# Substitutions in a nanobody designed against a PemK/MazF family toxin

The surface covered by the binder consisted of β-strands and an adjoining loop on a type II toxin-antitoxin system PemK/MazF family toxin from Alphaproteobacteria. It presented basic side chains, aliphatic side chains and exposed backbone. The binder was a 112-residue nanobody (VHH). All structures and binding effects described here were computed, not measured.

Target sequence: MPTFEVGQIVSVPFPYVEVTTTRRRPALVVSQGLGDNNALVWVLMITSSDNRAWPGDVIIPEKSAVTGLRSSSVVRTAKIATVEASAVRAIGKLEPDTMTTVRDALRTALWL

Starting nanobody: EVQLVESGGGLVQAGGSLRLSCVASGIDLSDEVLAWYRQPPGNERDWVATIFKDKYVYADSVKGRFTVSRDNAKNTLYLQMNSLEPEDTATYYCWDIDDDIWGQGTLVTVSS

Computed backbone of the complex, before any changes:
């Protein structure tokens, strides 16, 4: 069964994988296990706040107990990906207030 | 060339304490994002805690009982485990998140 929870910050394989890659990226878990045998999960990519801001970006406050991120970061709510649940490795978790902001952004984007 | 070696595992009674060590070679741990994971017998690896500089985050299941620390002079990461329960029985691994390098693990068995 999945070893992750909604709201966890995780390390995931880089989306462009020809073979097993050593590059991994931070992401935010936004779903439970999905699909056959709960083998899939949806994540939002996390990127440095030094990059150009996109509409819908959610700032991760520096004071939060988020680790695994070397610099100020944003949850890029426009960059949703499906990944194998077995490839997800937890490295931290998002504070509830920030997670609420992410949830609201997803509701808007998905017309829910 | 880069290696992480865990040690300090063993058999301990419920309610007891144990300190694990993770010694690094070929890499300087002082500016790395590091984590402890554990794999209970017959189960998948579970996240325990992450450390980056002076920031620490713990899985809910160990918060208040486990403490992560680092000794930069010895290039060593520690996991202090107090109030151990049979459910803490697992092989414990340290993980260098940035380099995606794992140790070989050290077994902790907690008897009732």

Residues are numbered sequentially along each chain, not by an antibody scheme. Initially, binder Y37, W47, T50, W95 and I97 covered the target strand R89–G92, while binder D31, F52 and D98 gathered around target R70 in the loop. Each mutant was made from, and compared with, the best design up to that point, termed the template. All substitutions were in the binder.

## T50→V/F52→W

The affinity of T50→V/F52→W was predicted to sink far below that of the template. In CDR2, T50 had touched target T67 and I91 and hydrogen-bonded to the I91 backbone, while F52 lay against target R70. The mutant could not be placed reliably. Valine lacks the hydroxyl and tryptophan adds bulk, so either could have contributed.

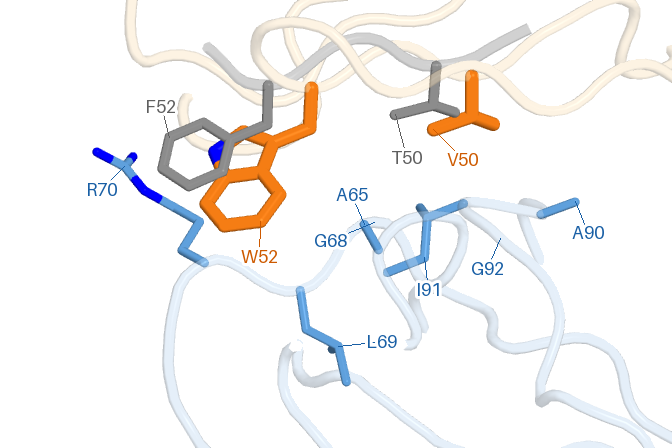
T50→V/F52→W near target R70 and I91, with old side chains in gray, new ones in orange and target residues in blue. Here and below, any dashes link polar atoms that lie close in one sampled model; the discussion ignores those that don't recur across predictions.

## Y58→L/D100→E

For Y58→L/D100→E, the computed verdict was weaker binding. Y58 in CDR2 had only grazed target K93, whereas D100 in CDR3 had formed a salt bridge with target R89. Glutamate keeps the charge at a longer reach, but no dependable binding geometry emerged to show which substitution mattered.

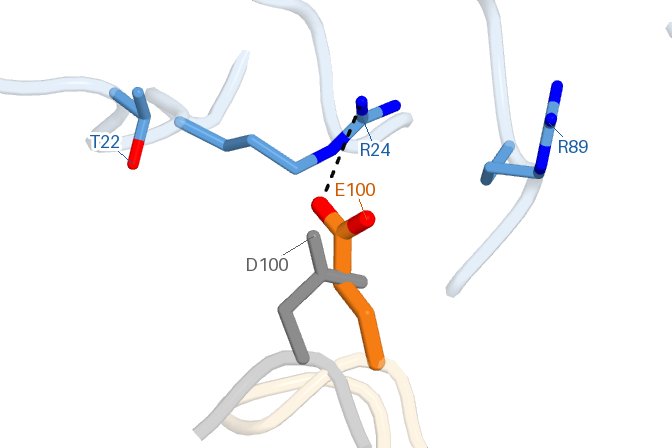
D100→E beside target T22, R24 and R89.

## K55→L

K55→L was expected to lower affinity sharply. K55 in CDR2 had donated a hydrogen bond to the backbone of target E62, which a leucine side chain cannot do, and the mutant's position on the target was uncertain. This particular template may have depended on that bond.

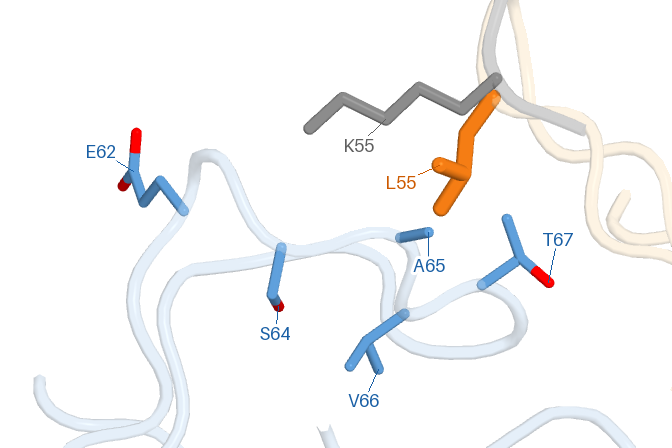
K55→L overlaid on the template's pose, near target E62, A65 and V66.

## T50→I/D98→N

With T50→I/D98→N in place, predicted binding fell steeply, and no convincing complex was obtained. Isoleucine removed the hydroxyl facing the target I91 backbone, while asparagine removed the CDR3 charge that had paired with target R70. Their effects could not be separated.

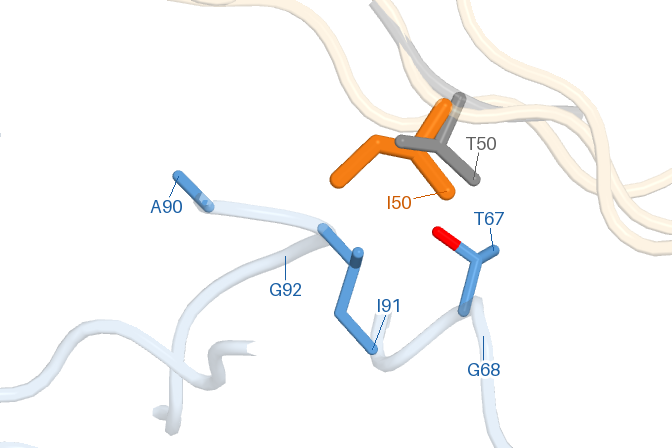
T50→I overlaid on the template's pose, near target T67 and I91.

## T50→V/D100→E

Once T50→V/D100→E was introduced, binding was expected to decrease greatly. Valine resembles threonine in shape but cannot reproduce its hydrogen bond to target I91, and glutamate lengthened the partner of target R89. The binding mode was unresolved, although conserving shape and charge was apparently insufficient.

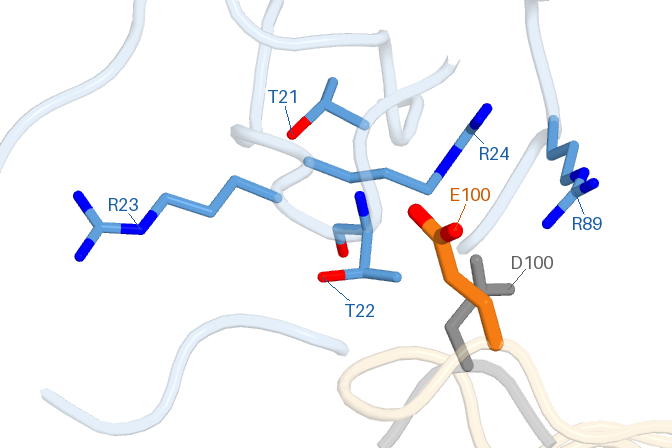
D100→E overlaid on the template's pose, near target R24 and R89.

## T50→I/D98→L

Under T50→I/D98→L, modelled affinity went far down. Hydrocarbon replaced the polar groups that had engaged target I91 and R70, and the mutant found no trustworthy placement. Every mutant lacking T50 had fared badly, suggesting a need for its hydroxyl, though each carried a second substitution.

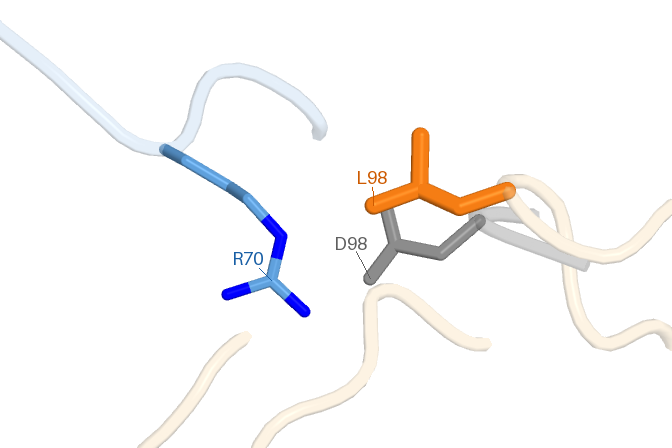
D98→L overlaid on the template's pose, beside target R70.

## I97→V

The predicted affinity of I97→V rose above that of the template. Although a carbon shorter, this CDR3 side chain still rested on target I91, and binder D100 gained contact with target R24. The smaller residue may have let CDR3 settle more comfortably against the strands. This mutant became the template.

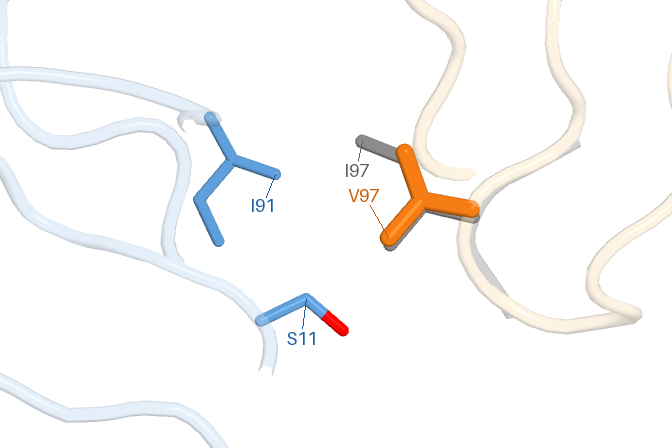
I97→V beside target S11 and I91.

## D98→L/D100→Y

The computed verdict on D98→L/D100→Y was much weaker binding. D98 had formed a salt bridge with target R70, and D100 had lain against target R24. Removing both carboxylates near an arginine-rich surface may have been costly, but the complex was too uncertain to confirm this.

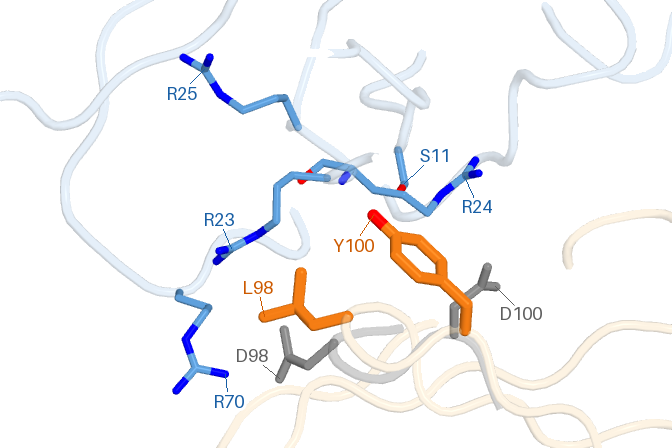
D98→L/D100→Y overlaid on the template's pose, near target R23, R24 and R70.

## V33→L/D98→L

V33→L/D98→L was expected to raise affinity. In CDR1, V33 had touched target R70 in the template, whereas L33 lay against target T67 and G68. Residue 98 gave up its salt bridge with target R70, instead leaning on target R23 and making a main-chain hydrogen bond with the R24 backbone.

Elsewhere, binder T50 reached target V66, and binder F52 reached target G68 and L69. The hydrogen bond from binder D31 to target R70 disappeared, as did the salt bridge from binder D60 to target K93. Together, the leucines appeared to trade exposed charge pairs for closer packing and backbone pairing. Both were carried into the template.

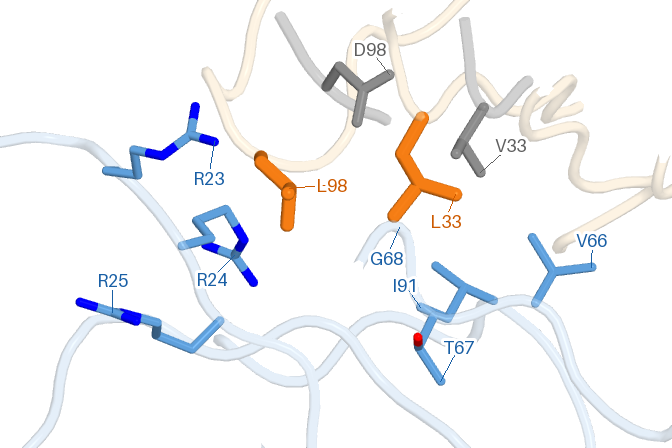
V33→L/D98→L among target R23, R24, T67 and G68.

## F52→N/V97→L

With F52→N/V97→L in place, modelled binding fell sharply, leaving no well-defined complex. Asparagine removed the ring that had covered target G68 and L69, and leucine put a larger, differently branched side chain at the position facing target I91. Lost packing and crowding were both plausible causes.

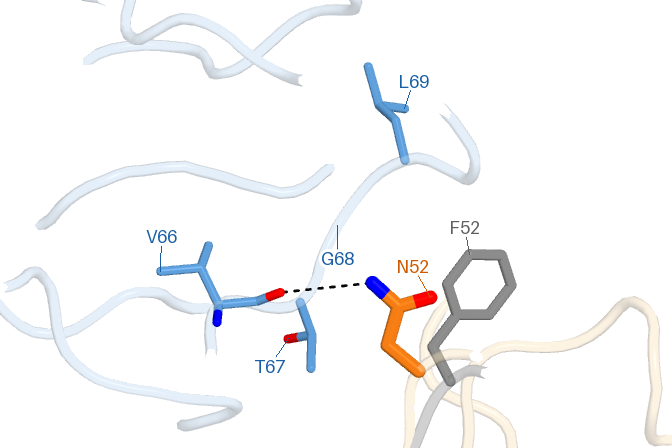
F52→N beside target V66–L69.

## K53→R

After K53→R, binding was expected to stay about level with the template. This CDR2 lysine had sat near the like-charged target R70. Arginine contacted R70 and hydrogen-bonded to its backbone, but the repulsion remained and may have offset the gain. The substitution was not retained.

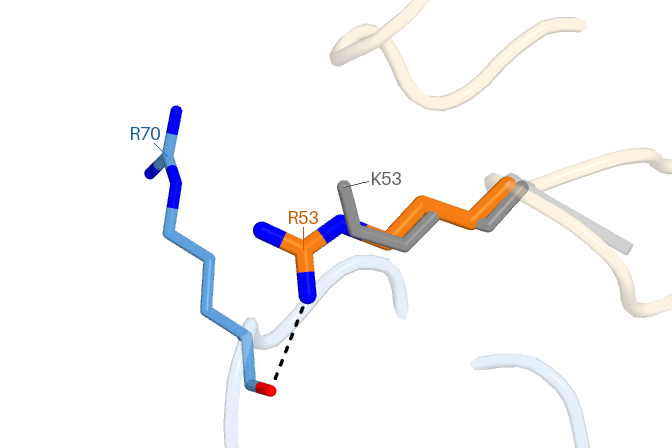
K53→R beside target R70.

## L33→N/D100→R

Under L33→N/D100→R, predicted affinity dropped heavily. Asparagine replaced the leucine lying on target T67 and G68, while arginine reversed the charge next to target R24. In the absence of a credible placement, poorer packing and repulsion remained inferences.

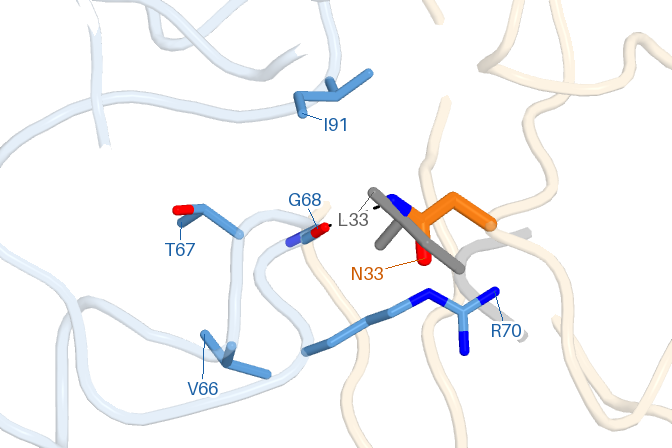
L33→N near target V66, T67 and G68.

## V97→A

The affinity of V97→A was predicted to remain near that of the template. Alanine lost the contact with target I91, but its backbone hydrogen-bonded to target S11, and binder D100 gained a salt bridge with target R89. These changes may have balanced out. V97 was kept.

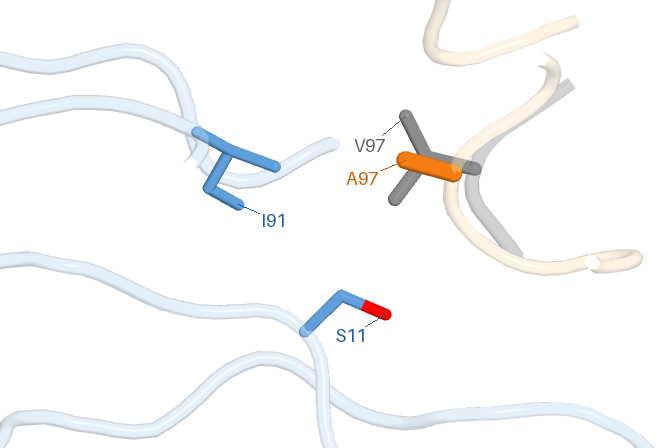
V97→A beside target S11 and I91.

## F52→Q/D100→G

For F52→Q/D100→G, the modelled verdict was far weaker binding. Q52 touched target V66 and G68 and hydrogen-bonded to the G68 backbone, but lacked the ring's contact with L69. G100 scarcely reached target R24. Binder W95 now met that arginine, while binder L33 lost target T67. The new contacts seemingly could not replace the ring, the carboxylate or both.

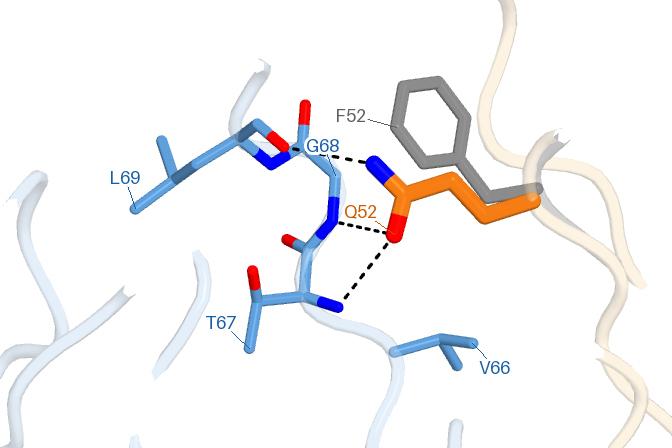
F52→Q beside target V66–L69.

## L33→I/V57→L

L33→I/V57→L was expected to lower affinity greatly. Residue 33 kept target G68 but exchanged T67 for V66, and residue 57 in CDR2 touched target V66 before and after. These modest differences did not explain so large a loss.

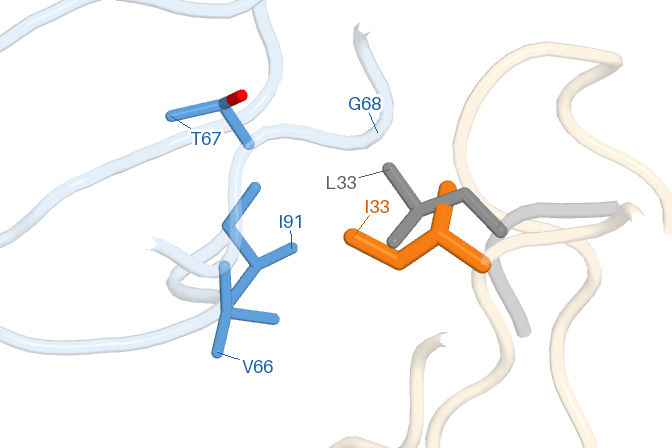
L33→I near target V66, T67, G68 and I91.

## K55→R/Y56→F

With K55→R/Y56→F in place, computed binding stayed roughly level, and the template was unchanged. Arginine, also a hydrogen-bond donor, preserved the bond to the target E62 backbone while its packing moved from target E62 and V66 to K63. Residue 56 only brushed target V66 with or without its hydroxyl. Binder framework residue E44 lost contact with target P2.

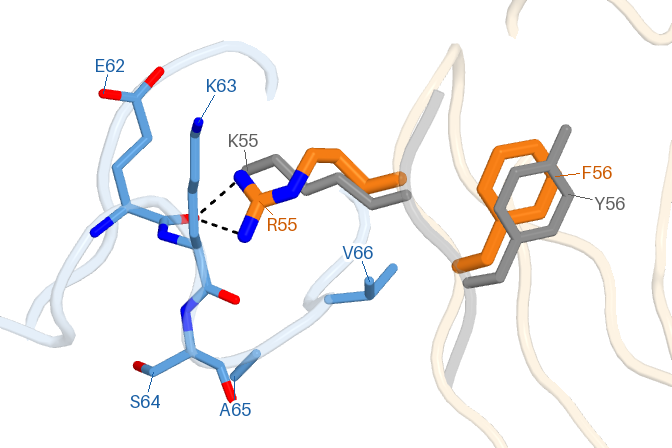
K55→R/Y56→F beside target E62–V66.

## F52→V/L98→F

Once F52→V/L98→F was introduced, binding was expected to decrease. F98 kept the backbone pairing with target R24 and spread across target R24–P26 and G68. V52, however, hardly reached the loop that phenylalanine had covered, and binder L33 lost target T67. The losses at the loop may have outweighed the broader CDR3 contact.

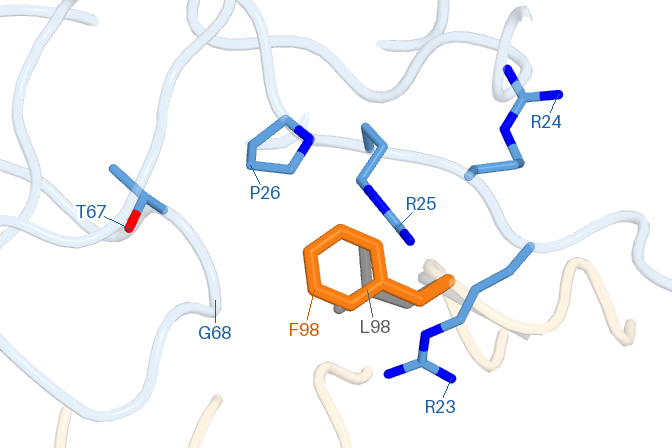
L98→F near target R23–P26 and G68.

## L33→Y/W95→Y

Under L33→Y/W95→Y, computed affinity went down steeply. Y33 added packing against target V66 and I91 and hydrogen-bonded to the target V66 and T67 backbone. In CDR3, Y95 retained target R89 but lost tryptophan's contact with target S11. Excess bulk at 33 or reduced coverage at 95 may have been responsible, but the contacts did not settle it.

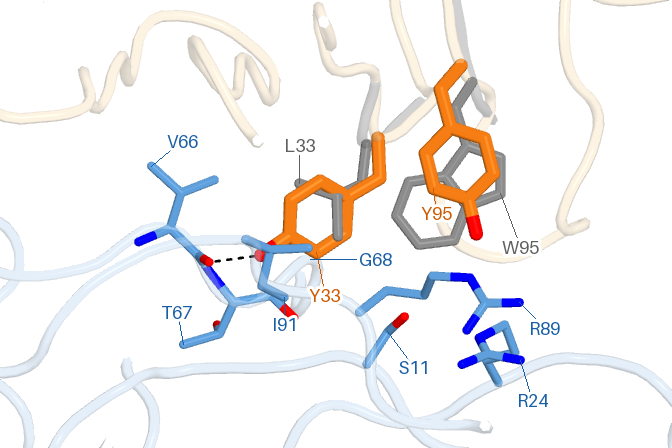
L33→Y/W95→Y among target S11, V66, T67 and R89.

## E32→K/K55→L

The predicted affinity of E32→K/K55→L rose above that of the template, and both substitutions were kept. Residue 32 in CDR1 made no persistent target contact in either form. L55 surrendered the hydrogen bond to target E62 and lay against target K63, A65 and V66, a largely aliphatic patch suited to leucine. Binder E44, T50 and L98 lost contact with target P2, V66 and R23, respectively.

K55→L alone had been strongly unfavorable in the starting design. The intervening repacking around the target loop may have made leucine useful, although an indirect contribution from E32→K could not be excluded.

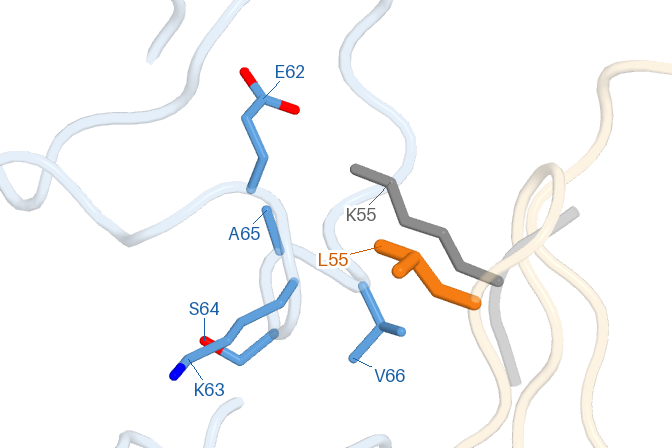
K55→L beside target E62, K63, A65 and V66.

## E32→K/V33→L/K55→L/I97→V/D98→L

The best design overall combined these five substitutions. It was predicted to bind far better than the starting nanobody, and its interface was modelled with confidence.

Final sequence: EVQLVESGGGLVQAGGSLRLSCVASGIDLSDKLLAWYRQPPGNERDWVATIFKDLYVYADSVKGRFTVSRDNAKNTLYLQMNSLEPEDTATYYCWDVLDDIWGQGTLVTVSS

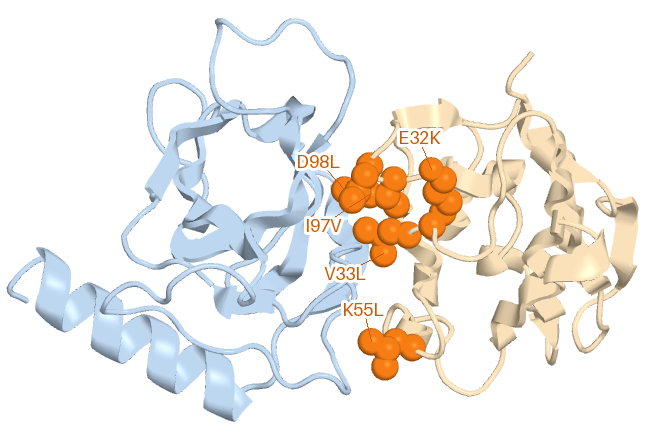
The final complex, with the target in pale blue, the binder in pale orange and side chains differing from the start as orange spheres.

## What the target wanted from a binder

Along the target strand R89–G92, the predictions favored backbone hydrogen bonds from binder Y37 and T50, surrounded by packing from W47, W95 and a small aliphatic residue at 97. There, valine outperformed isoleucine, and alanine did about as well as valine.

Over the target loop K63–L69, they favored hydrophobic cover from binder L33, F52, V57 and, in the final context, L55. At target R23–R25, binder L98 supplied backbone pairing and packing, D99 formed a salt bridge with target R23, and D100 lay against target R24. The roles of binder Y37, W47 and D99 rested on modelled contacts alone.

The predictions disfavored every mutant that replaced binder T50, F52 or D100, or exchanged L33 for a polar, β-branched or aromatic residue, although all of these carried a second substitution. Added hydrogen bonds did not reliably improve predicted binding, and the opposite outcomes of mutants containing K55→L or D98→L argued for judging each side chain together with the rest of the interface.